# Nanobody mutations against an HTH hxlR-type protein

The target was an HTH hxlR-type domain-containing protein from Alphaproteobacteria.

Target sequence: MIIQESSETPGISLDPATCPVRHVLDGVSDKWSILVMAALHLSARRFSELRRDIPDLSQKVLTQTLRKLERDGLIERIVTPTAPPRVDYLLRPLGQSLFARFSPLATWAIEHRAEIDAARSMYDARK

Starting nanobody (numbered sequentially, not by an antibody scheme): EVQLVESGGGLVQAGGSLGLSCSASGLTLSLALTGWYRQAPGKQREFVARIAIDGITEYADTVKGRFTISRDNAKNTVYLQMNSLKPEDTAVYYCSSQALFGPEYWGQGTLVTVSS

Folding the sequences together gives this model.
Amino acid sequence: MIIQESSETPGISLDPATCPVRHVLDGVSDKWSILVMAALHLSARRFSELRRDIPDLSQKVLTQTLRKLERDGLIERIVTPTAPPRVDYLLRPLGQSLFARFSPLATWAIEHRAEIDAARSMYDARK
Amino acid sequence: EVQLVESGGGLVQAGGSLGLSCSASGLTLSLALTGWYRQAPGKQREFVARIAIDGITEYADTVKGRFTISRDNAKNTVYLQMNSLKPEDTAVYYCSSQALFGPEYWGQGTLVTVSS
Repeated sequence: MIIQESSETPGISLDPATCPVRHVLDGVSDKWSILVMAALHLSARRFSELRRDIPDLSQKVLTQTLRKLERDGLIERIVTPTAPPRVDYLLRPLGQSLFARFSPLATWAIEHRAEIDAARSMYDARK
Repeated sequence: EVQLVESGGGLVQAGGSLGLSCSASGLTLSLALTGWYRQAPGKQREFVARIAIDGITEYADTVKGRFTISRDNAKNTVYLQMNSLKPEDTAVYYCSSQALFGPEYWGQGTLVTVSS
């Protein structure tokens, strides 16, 4: 991985699709991905249960989020051949590992919100 | 509509125990950072205990070893077990829950009175 940079191609090594840090931070650290992993970290869930757990998440966005997480190996879609078929989503070990890194960060953000807001207000008061 | 409802407050003798519960509707507590705060008359509201989404707990120094926070995800309820109560623990206890990527919610409070 080497770096110089032109804006058009270069950097095969600088392509976001091939950079592992950028891939994770840009691709699966969004609000909906984190909420779905959080909902799955304790137990497998059906699609309808995920919608109930995250009520402001639309069906379209949930579908897109699940496909993305499955493509990255973070969750598994499990079909049980009943009548009708039962579909469950499960957080895979890789997804559990990733969520374990996000959860403390979310707690930190919540705990320090007032301090960050105060700092922003002081900054914004400067002209 | 999100509601947090505290229960279990009351009068207890010093040295005694009391269990509080906070039941939520409209909010999944396993997707929120939930905790307890308390406010004695004439004093500022202070942190007591919280439980993170991943289950890690944190306590104020003044209650460590005496209070235990826990969460029952199936019942969508957070508990505060208070042991070895002191008159200084007398306060209105509030449940607060910060939804992940959402607003902070507060219950109406439950009064705990510890008599000497």

All structures and binding outcomes here were computed, not measured.

1. In p.Ser30Gly/p.Leu31Phe/p.Leu100Phe, the binder's Ser30 had grazed target Leu42, its Leu31 had rested on target Ala38, Ala39 and Asp53, and its Leu100 on target Leu35. The modelled interface deteriorated sharply from the starting baseline. No reliable pose emerged, perhaps because the rings crowded the target helix.

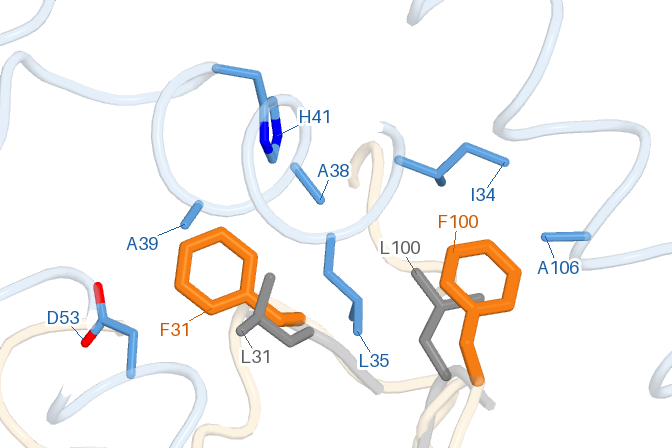
p.Leu31Phe/p.Leu100Phe overlaid on the baseline pose by target Leu35, Ala38 and Ala39, with old side chains gray, new ones orange and target residues blue. Here and below, any dashes link polar atoms that lie close in one sampled model; some don't hold up in repeat predictions, and the text doesn't count them.

2. The variant p.Thr28Leu/p.Asp54Tyr replaced a threonine hydrogen-bonded to the backbone of target Asp53 and an aspartate bonded to target Ser103. The calculation strongly disfavored it and could not place the binder with confidence. Losing those polar anchors may have been the cause.

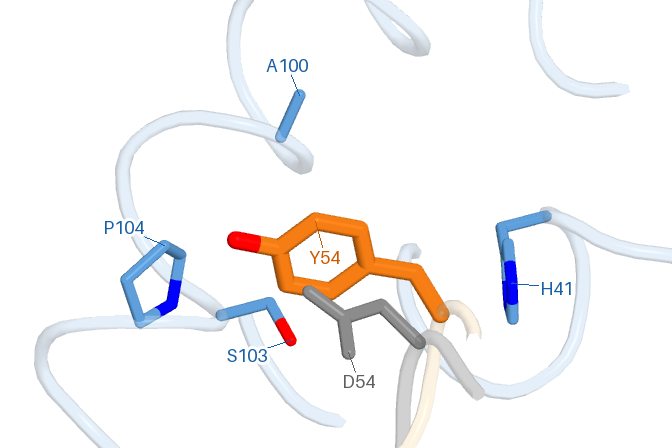
p.Asp54Tyr beside target His41 and Ser103.

3. With p.Thr28Ala/p.Leu31Arg/p.Gly102Leu, the changes fell on the threonine bonded to target Asp53, the leucine on target Ala38 and Ala39, and a glycine without steady contacts. This variant was heavily disfavored. Its placement was uncertain, though a charge probably suited the alanine patch poorly.

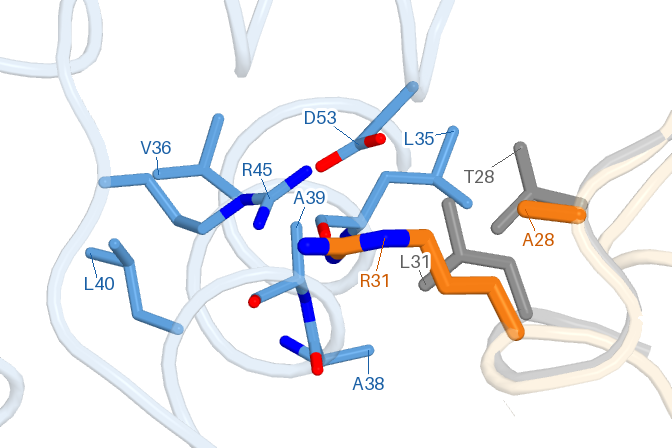
p.Thr28Ala/p.Leu31Arg overlaid on the baseline pose by target Ala38, Ala39 and Asp53.

4. Before p.Leu33Ile/p.Asp54Asn/p.Phe101His, the leucine lay against target Thr107 and Ile110, the aspartate against target Ser103, and the phenylalanine against target Lys31, Ile34 and Leu35. The modelled interface deteriorated severely, leaving no dependable pose. Polar histidine may have covered that largely hydrophobic patch badly, but its effect was not isolated.

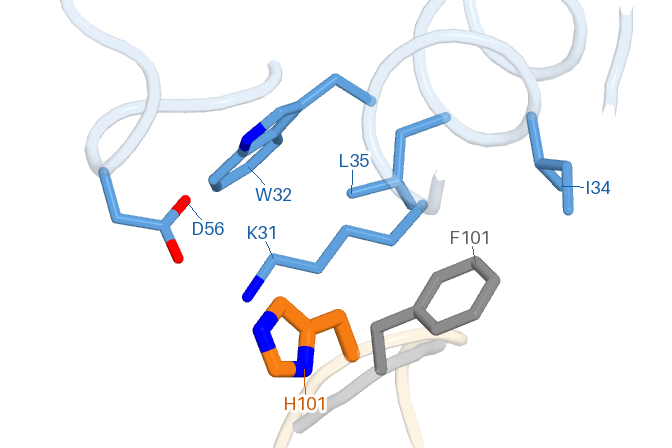
p.Phe101His beside target Lys31, Ile34 and Leu35.

5. The mutation p.Ser30Asn enlarged a CDR1 residue that only brushed target Leu42. The modelled interface was essentially unchanged, and the baseline stayed. Asparagine made the same glancing contact, apparently too short to reach anything new.

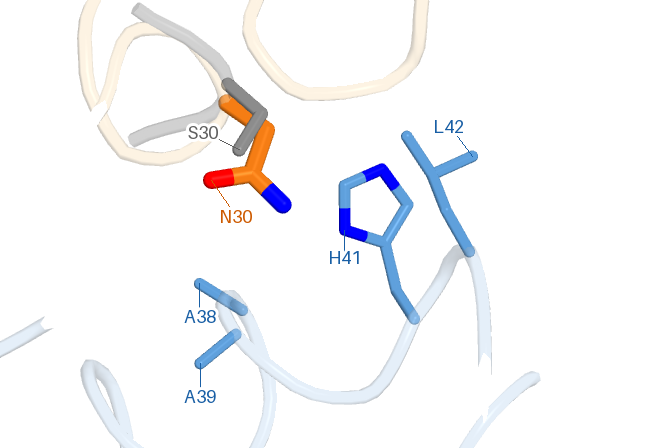
p.Ser30Asn near target Ala39 and Leu42.

6. In p.Ser30Tyr, the same serine beside target Leu42 became aromatic. The modelled interface improved, and this variant became the baseline. The tyrosine lay against target Ala39, Leu42, Arg45 and Asp53, hydrogen-bonding to the last two. Its ring probably filled empty space while carrying the hydroxyl to partners beyond serine's reach.

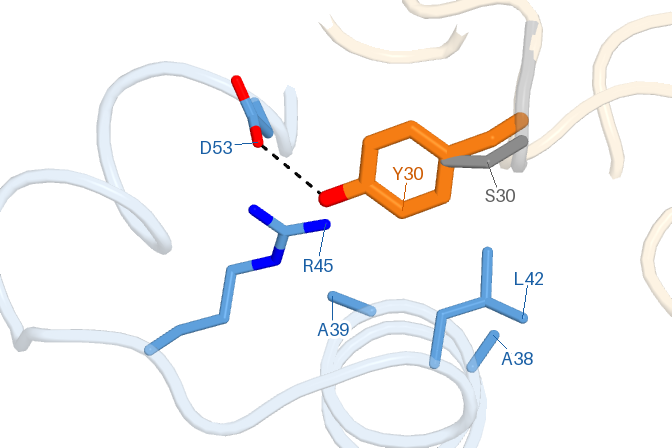
p.Ser30Tyr among target Ala39, Leu42, Arg45 and Asp53.

7. The variant p.Tyr30Thr/p.Leu31Met/p.Asp54Leu replaced that tyrosine, the leucine then on target Ala38, Ala39 and Ile54, and the aspartate bonded to target Ser103. It was strongly disfavored. Threonine kept only target Leu42, while methionine added target Leu35 and the new leucine spread over target His41, Phe99, Ala100 and Ser103. The extra packing apparently could not repay the lost hydrogen bonds, which included that of binder Thr28.

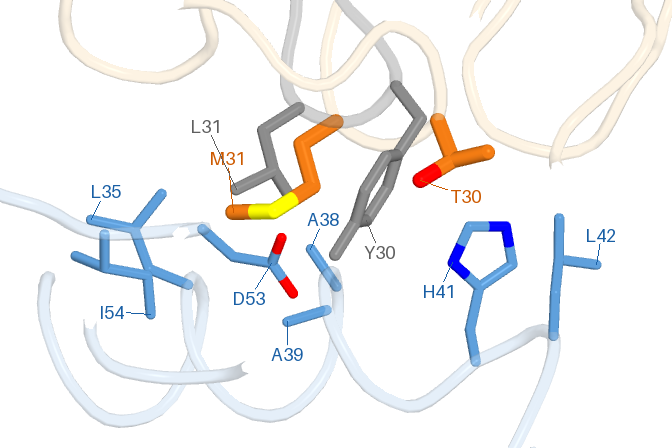
p.Tyr30Thr/p.Leu31Met near target Leu35, Ala39 and Leu42.

8. In p.Thr28Arg/p.Leu33Ile, the threonine had bonded to the backbone of target Asp53, and the leucine had touched target Thr107 and Ile110. The calculation favored the pair, and both entered the baseline. Arginine formed a salt bridge with target Asp53, and isoleucine settled on target Ala106 and Ile110. Elsewhere, binder Glu104 gained a bridge to target Arg113, while binder Tyr30 and Arg50 lost some packing. The charge pairs plausibly drove the gain.

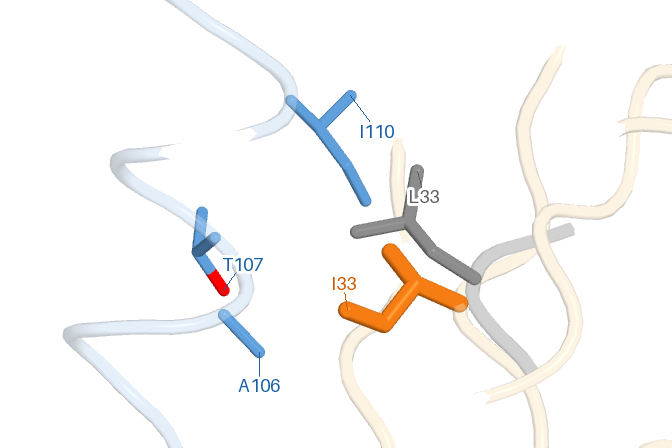
p.Leu33Ile beside target Ala106, Thr107 and Ile110.

9. The mutation p.Leu100Arg put a charge where a CDR3 leucine had rested on target Leu35. The modelled interface deteriorated drastically, and no convincing pose remained. This hydrophobic spot likely offered nothing to compensate for stripping water from arginine.

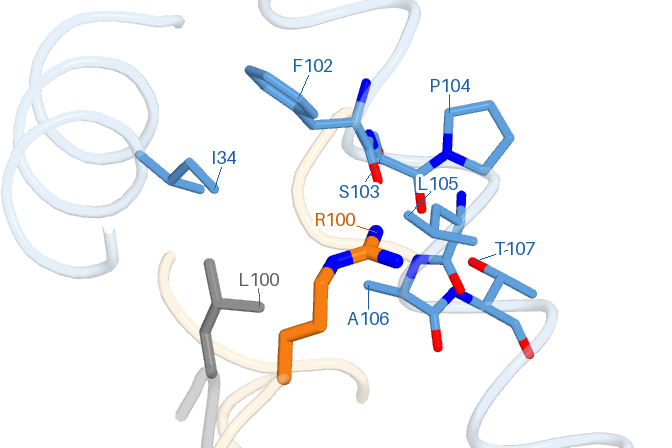
p.Leu100Arg overlaid on the baseline pose by target Ile34, Phe102 and Ala106.

10. With p.Ile33Phe/p.Ile53Val/p.Ala99Pro, the first isoleucine had touched target Ala106 and Ile110, the second target Phe99, and the alanine nothing consistently. The calculation was indifferent, so the baseline stood. Phenylalanine added target Thr107, valine kept target Phe99, and proline made no lasting contact. The effects were presumably small or cancelled out.

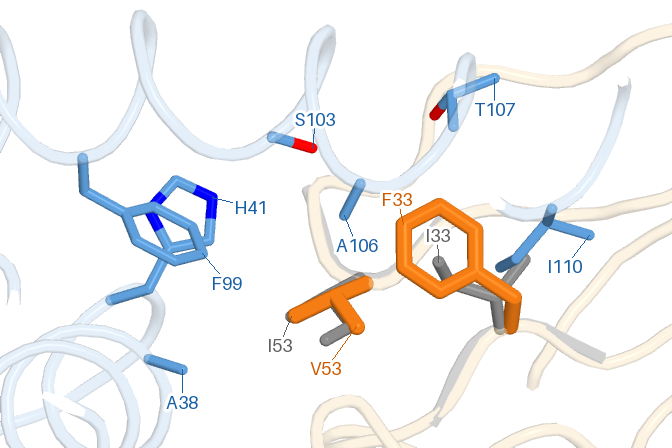
p.Ile33Phe/p.Ile53Val near target Phe99, Ala106, Thr107 and Ile110.

11. In CDR2, p.Ala52Pro replaced an alanine that skimmed target Ser103 and Thr107. The modelled interface held level, and the mutation was not kept. Proline touched the same residues just as lightly, suggesting a peripheral position.

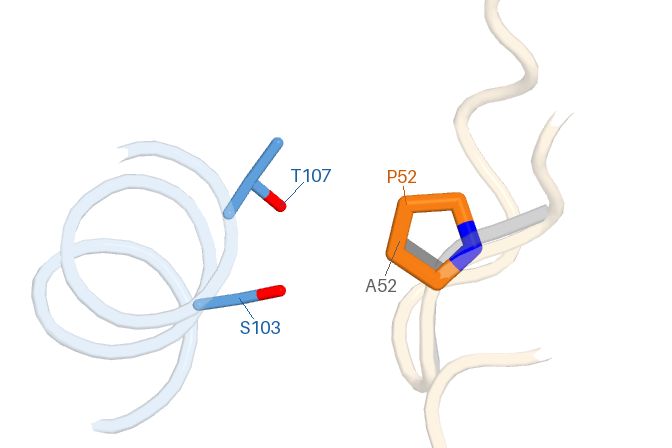
p.Ala52Pro beside target Ser103 and Thr107.

12. The mutation p.Ile33Met exchanged the branched residue on target Ala106 and Ile110 for a flexible one. It made no appreciable difference to the calculation, and the baseline remained. Methionine met target Thr107 and Ile110, binder Tyr30 regained target Leu42, and binder Ile53 left target Phe99. The site seemed to accept varied hydrophobic shapes.

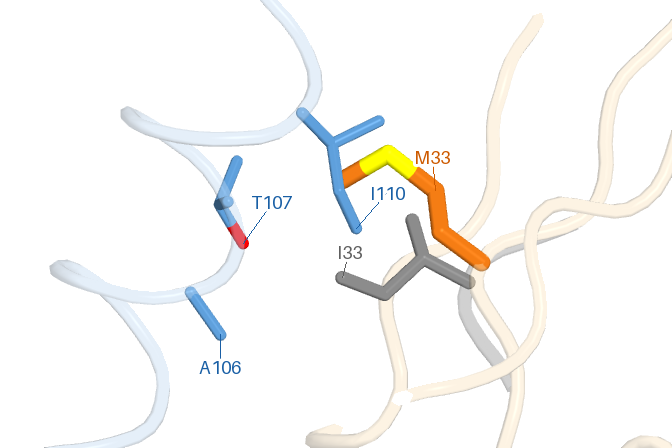
p.Ile33Met beside target Ala106, Thr107 and Ile110.

13. In p.Tyr30Gln, an amide replaced the tyrosine that lay on target Ala39 and bonded to target Arg45 and Asp53. The modelled interface deteriorated greatly. Glutamine touched target Leu42 and hydrogen-bonded to the backbone of target Ala39, apparently a poor substitute for the ring and its more distant partners.

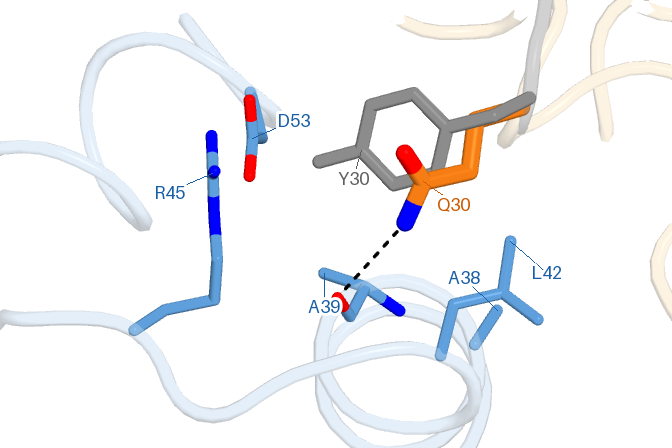
p.Tyr30Gln among target Ala39, Leu42, Arg45 and Asp53.

14. The variant p.Tyr30Ser/p.Leu31Ile/p.Ile33Leu changed the same tyrosine, the leucine on target Ala38, Ala39 and Asp53, and the isoleucine on target Ala106 and Ile110. It was heavily disfavored. Serine only grazed target His41 and Leu42, the new isoleucine missed target Ala39, and leucine returned to target Thr107 and Ile110. Binder Arg28 neared the like-charged target Arg45, and the bonds to target Ser103 and Arg113 disappeared. Given variant 13, losing tyrosine probably contributed.

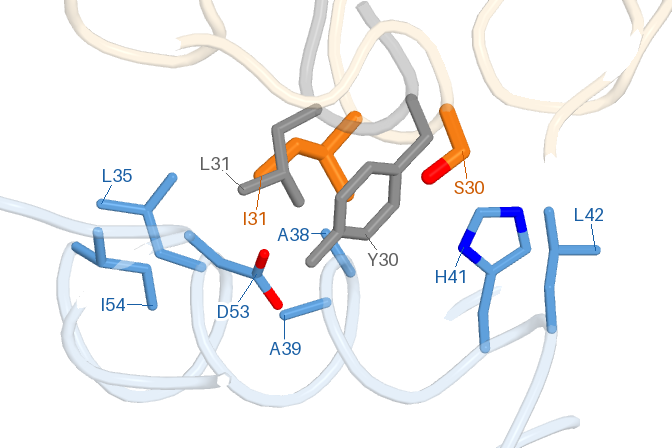
p.Tyr30Ser/p.Leu31Ile near target Ala38, Ala39, Leu42 and Asp53.

15. The mutation p.Leu31Tyr enlarged the residue on target Ala38, Ala39 and Asp53. A steep deterioration of the modelled interface followed. Tyrosine kept those partners, but binder Arg28 and Tyr30 both lost their packing against target Asp53, suggesting that the bulky ring displaced its neighbors.

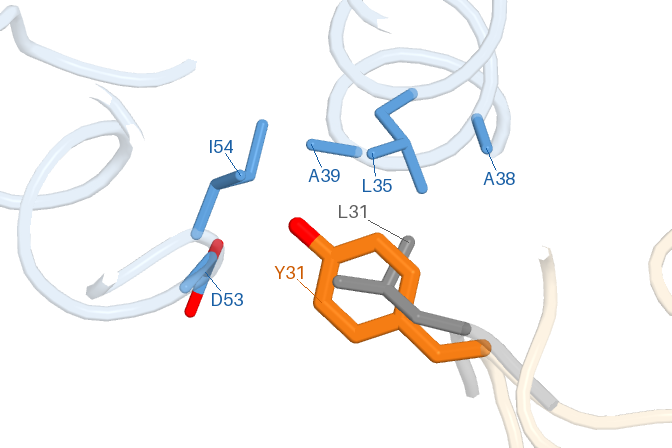
p.Leu31Tyr beside target Ala38, Ala39 and Asp53.

16. Before p.Arg28Thr/p.Ile53Val/p.Glu104Ser, the arginine paired with target Asp53, the isoleucine touched target Phe99, and the glutamate paired with target Arg113. The calculation disfavored this variant. Threonine bonded to the backbone of target Asp53, valine retained target Phe99, and serine found no steady partner. Since valine had been tolerated in variant 10, the lost salt bridges were the likelier cause.

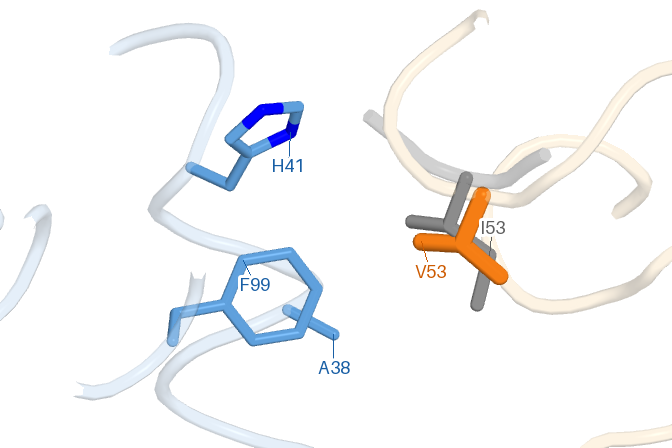
p.Ile53Val near target Ala38, His41 and Phe99.

17. In p.Ile33Phe/p.Gln98Glu/p.Ala99Pro, the isoleucine had contacted target Ala106 and Ile110, the glutamine target Ile110, and the alanine nothing steadily. The modelled interface improved, and all three mutations joined the baseline. Glutamate kept target Ile110 and formed a salt bridge with target Arg113, phenylalanine added target Thr107, and proline stayed without a partner. The other two mutations had appeared in the neutral variant 10, which pointed to glutamate, although it was never tested alone.

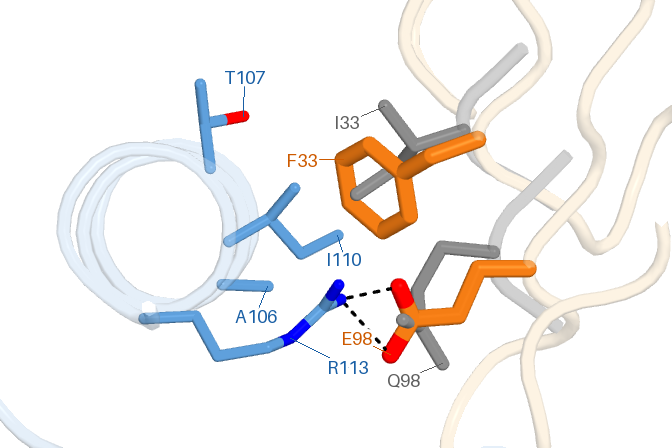
p.Ile33Phe/p.Gln98Glu beside target Ala106, Thr107, Ile110 and Arg113.

18. The variant p.Phe33Thr/p.Leu100Arg/p.Glu104Arg replaced the ring on target Ala106, Thr107 and Ile110, the leucine on target Leu35 and Phe102, and the glutamate paired with target Arg113. It was strongly disfavored and yielded no trustworthy pose. Arginine at binder position 100 had done this alone in variant 9, and lost packing and repulsion from target Arg113 may have added to it.

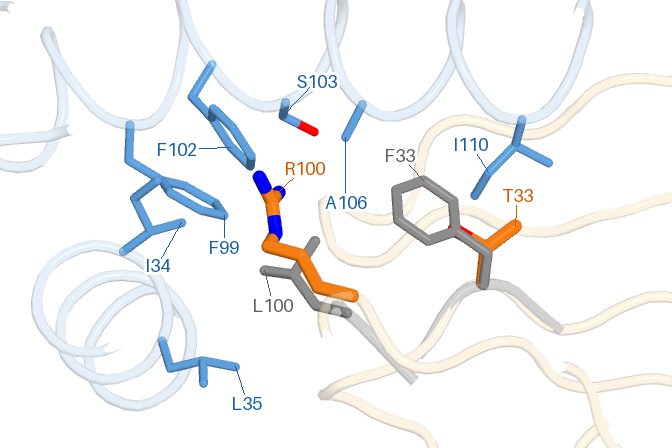
p.Phe33Thr/p.Leu100Arg overlaid on the baseline pose by target Leu35, Phe102 and Ile110.

The best design was variant 17, which carried p.Thr28Arg/p.Ser30Tyr/p.Leu33Phe/p.Gln98Glu/p.Ala99Pro relative to the start. The calculation favored it far above the starting nanobody and predicted its interface with confidence.

Final sequence: EVQLVESGGGLVQAGGSLGLSCSASGLRLYLAFTGWYRQAPGKQREFVARIAIDGITEYADTVKGRFTISRDNAKNTVYLQMNSLKPEDTAVYYCSSEPLFGPEYWGQGTLVTVSS

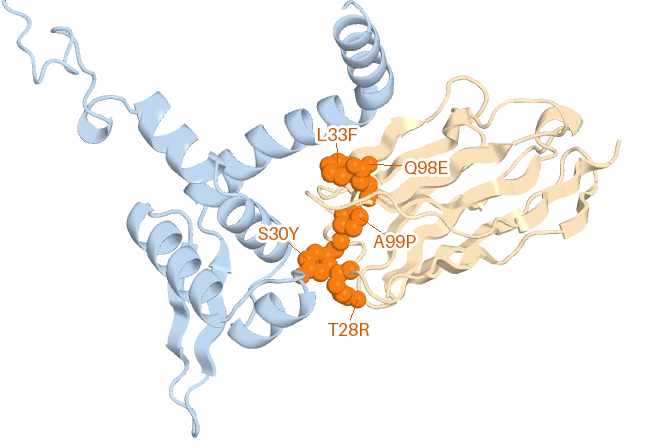
The final complex, with the target pale blue, the binder pale orange and side chains differing from the start as orange spheres.

The predictions favored a binder with fitted hydrophobic packing and matched polar partners. In CDR1, that meant Tyr30 reaching target Arg45 and Asp53, Arg28 pairing with target Asp53, and Leu31 on target Ala38 and Ala39. Binder position 33 accepted several sizeable hydrophobic residues against target Ile110. In CDR3, the favored designs kept Leu100 and Phe101 around target Leu35, and the best offered both Glu98 and Glu104 to target Arg113. They also retained the hydrogen bond from binder Asp54 to target Ser103, though binder Asp54 and Phe101 were only changed alongside other residues. The clearest things to avoid in the binder, by calculation, were trading Tyr30 for a smaller polar residue, an aromatic ring at position 31, and arginine at position 100.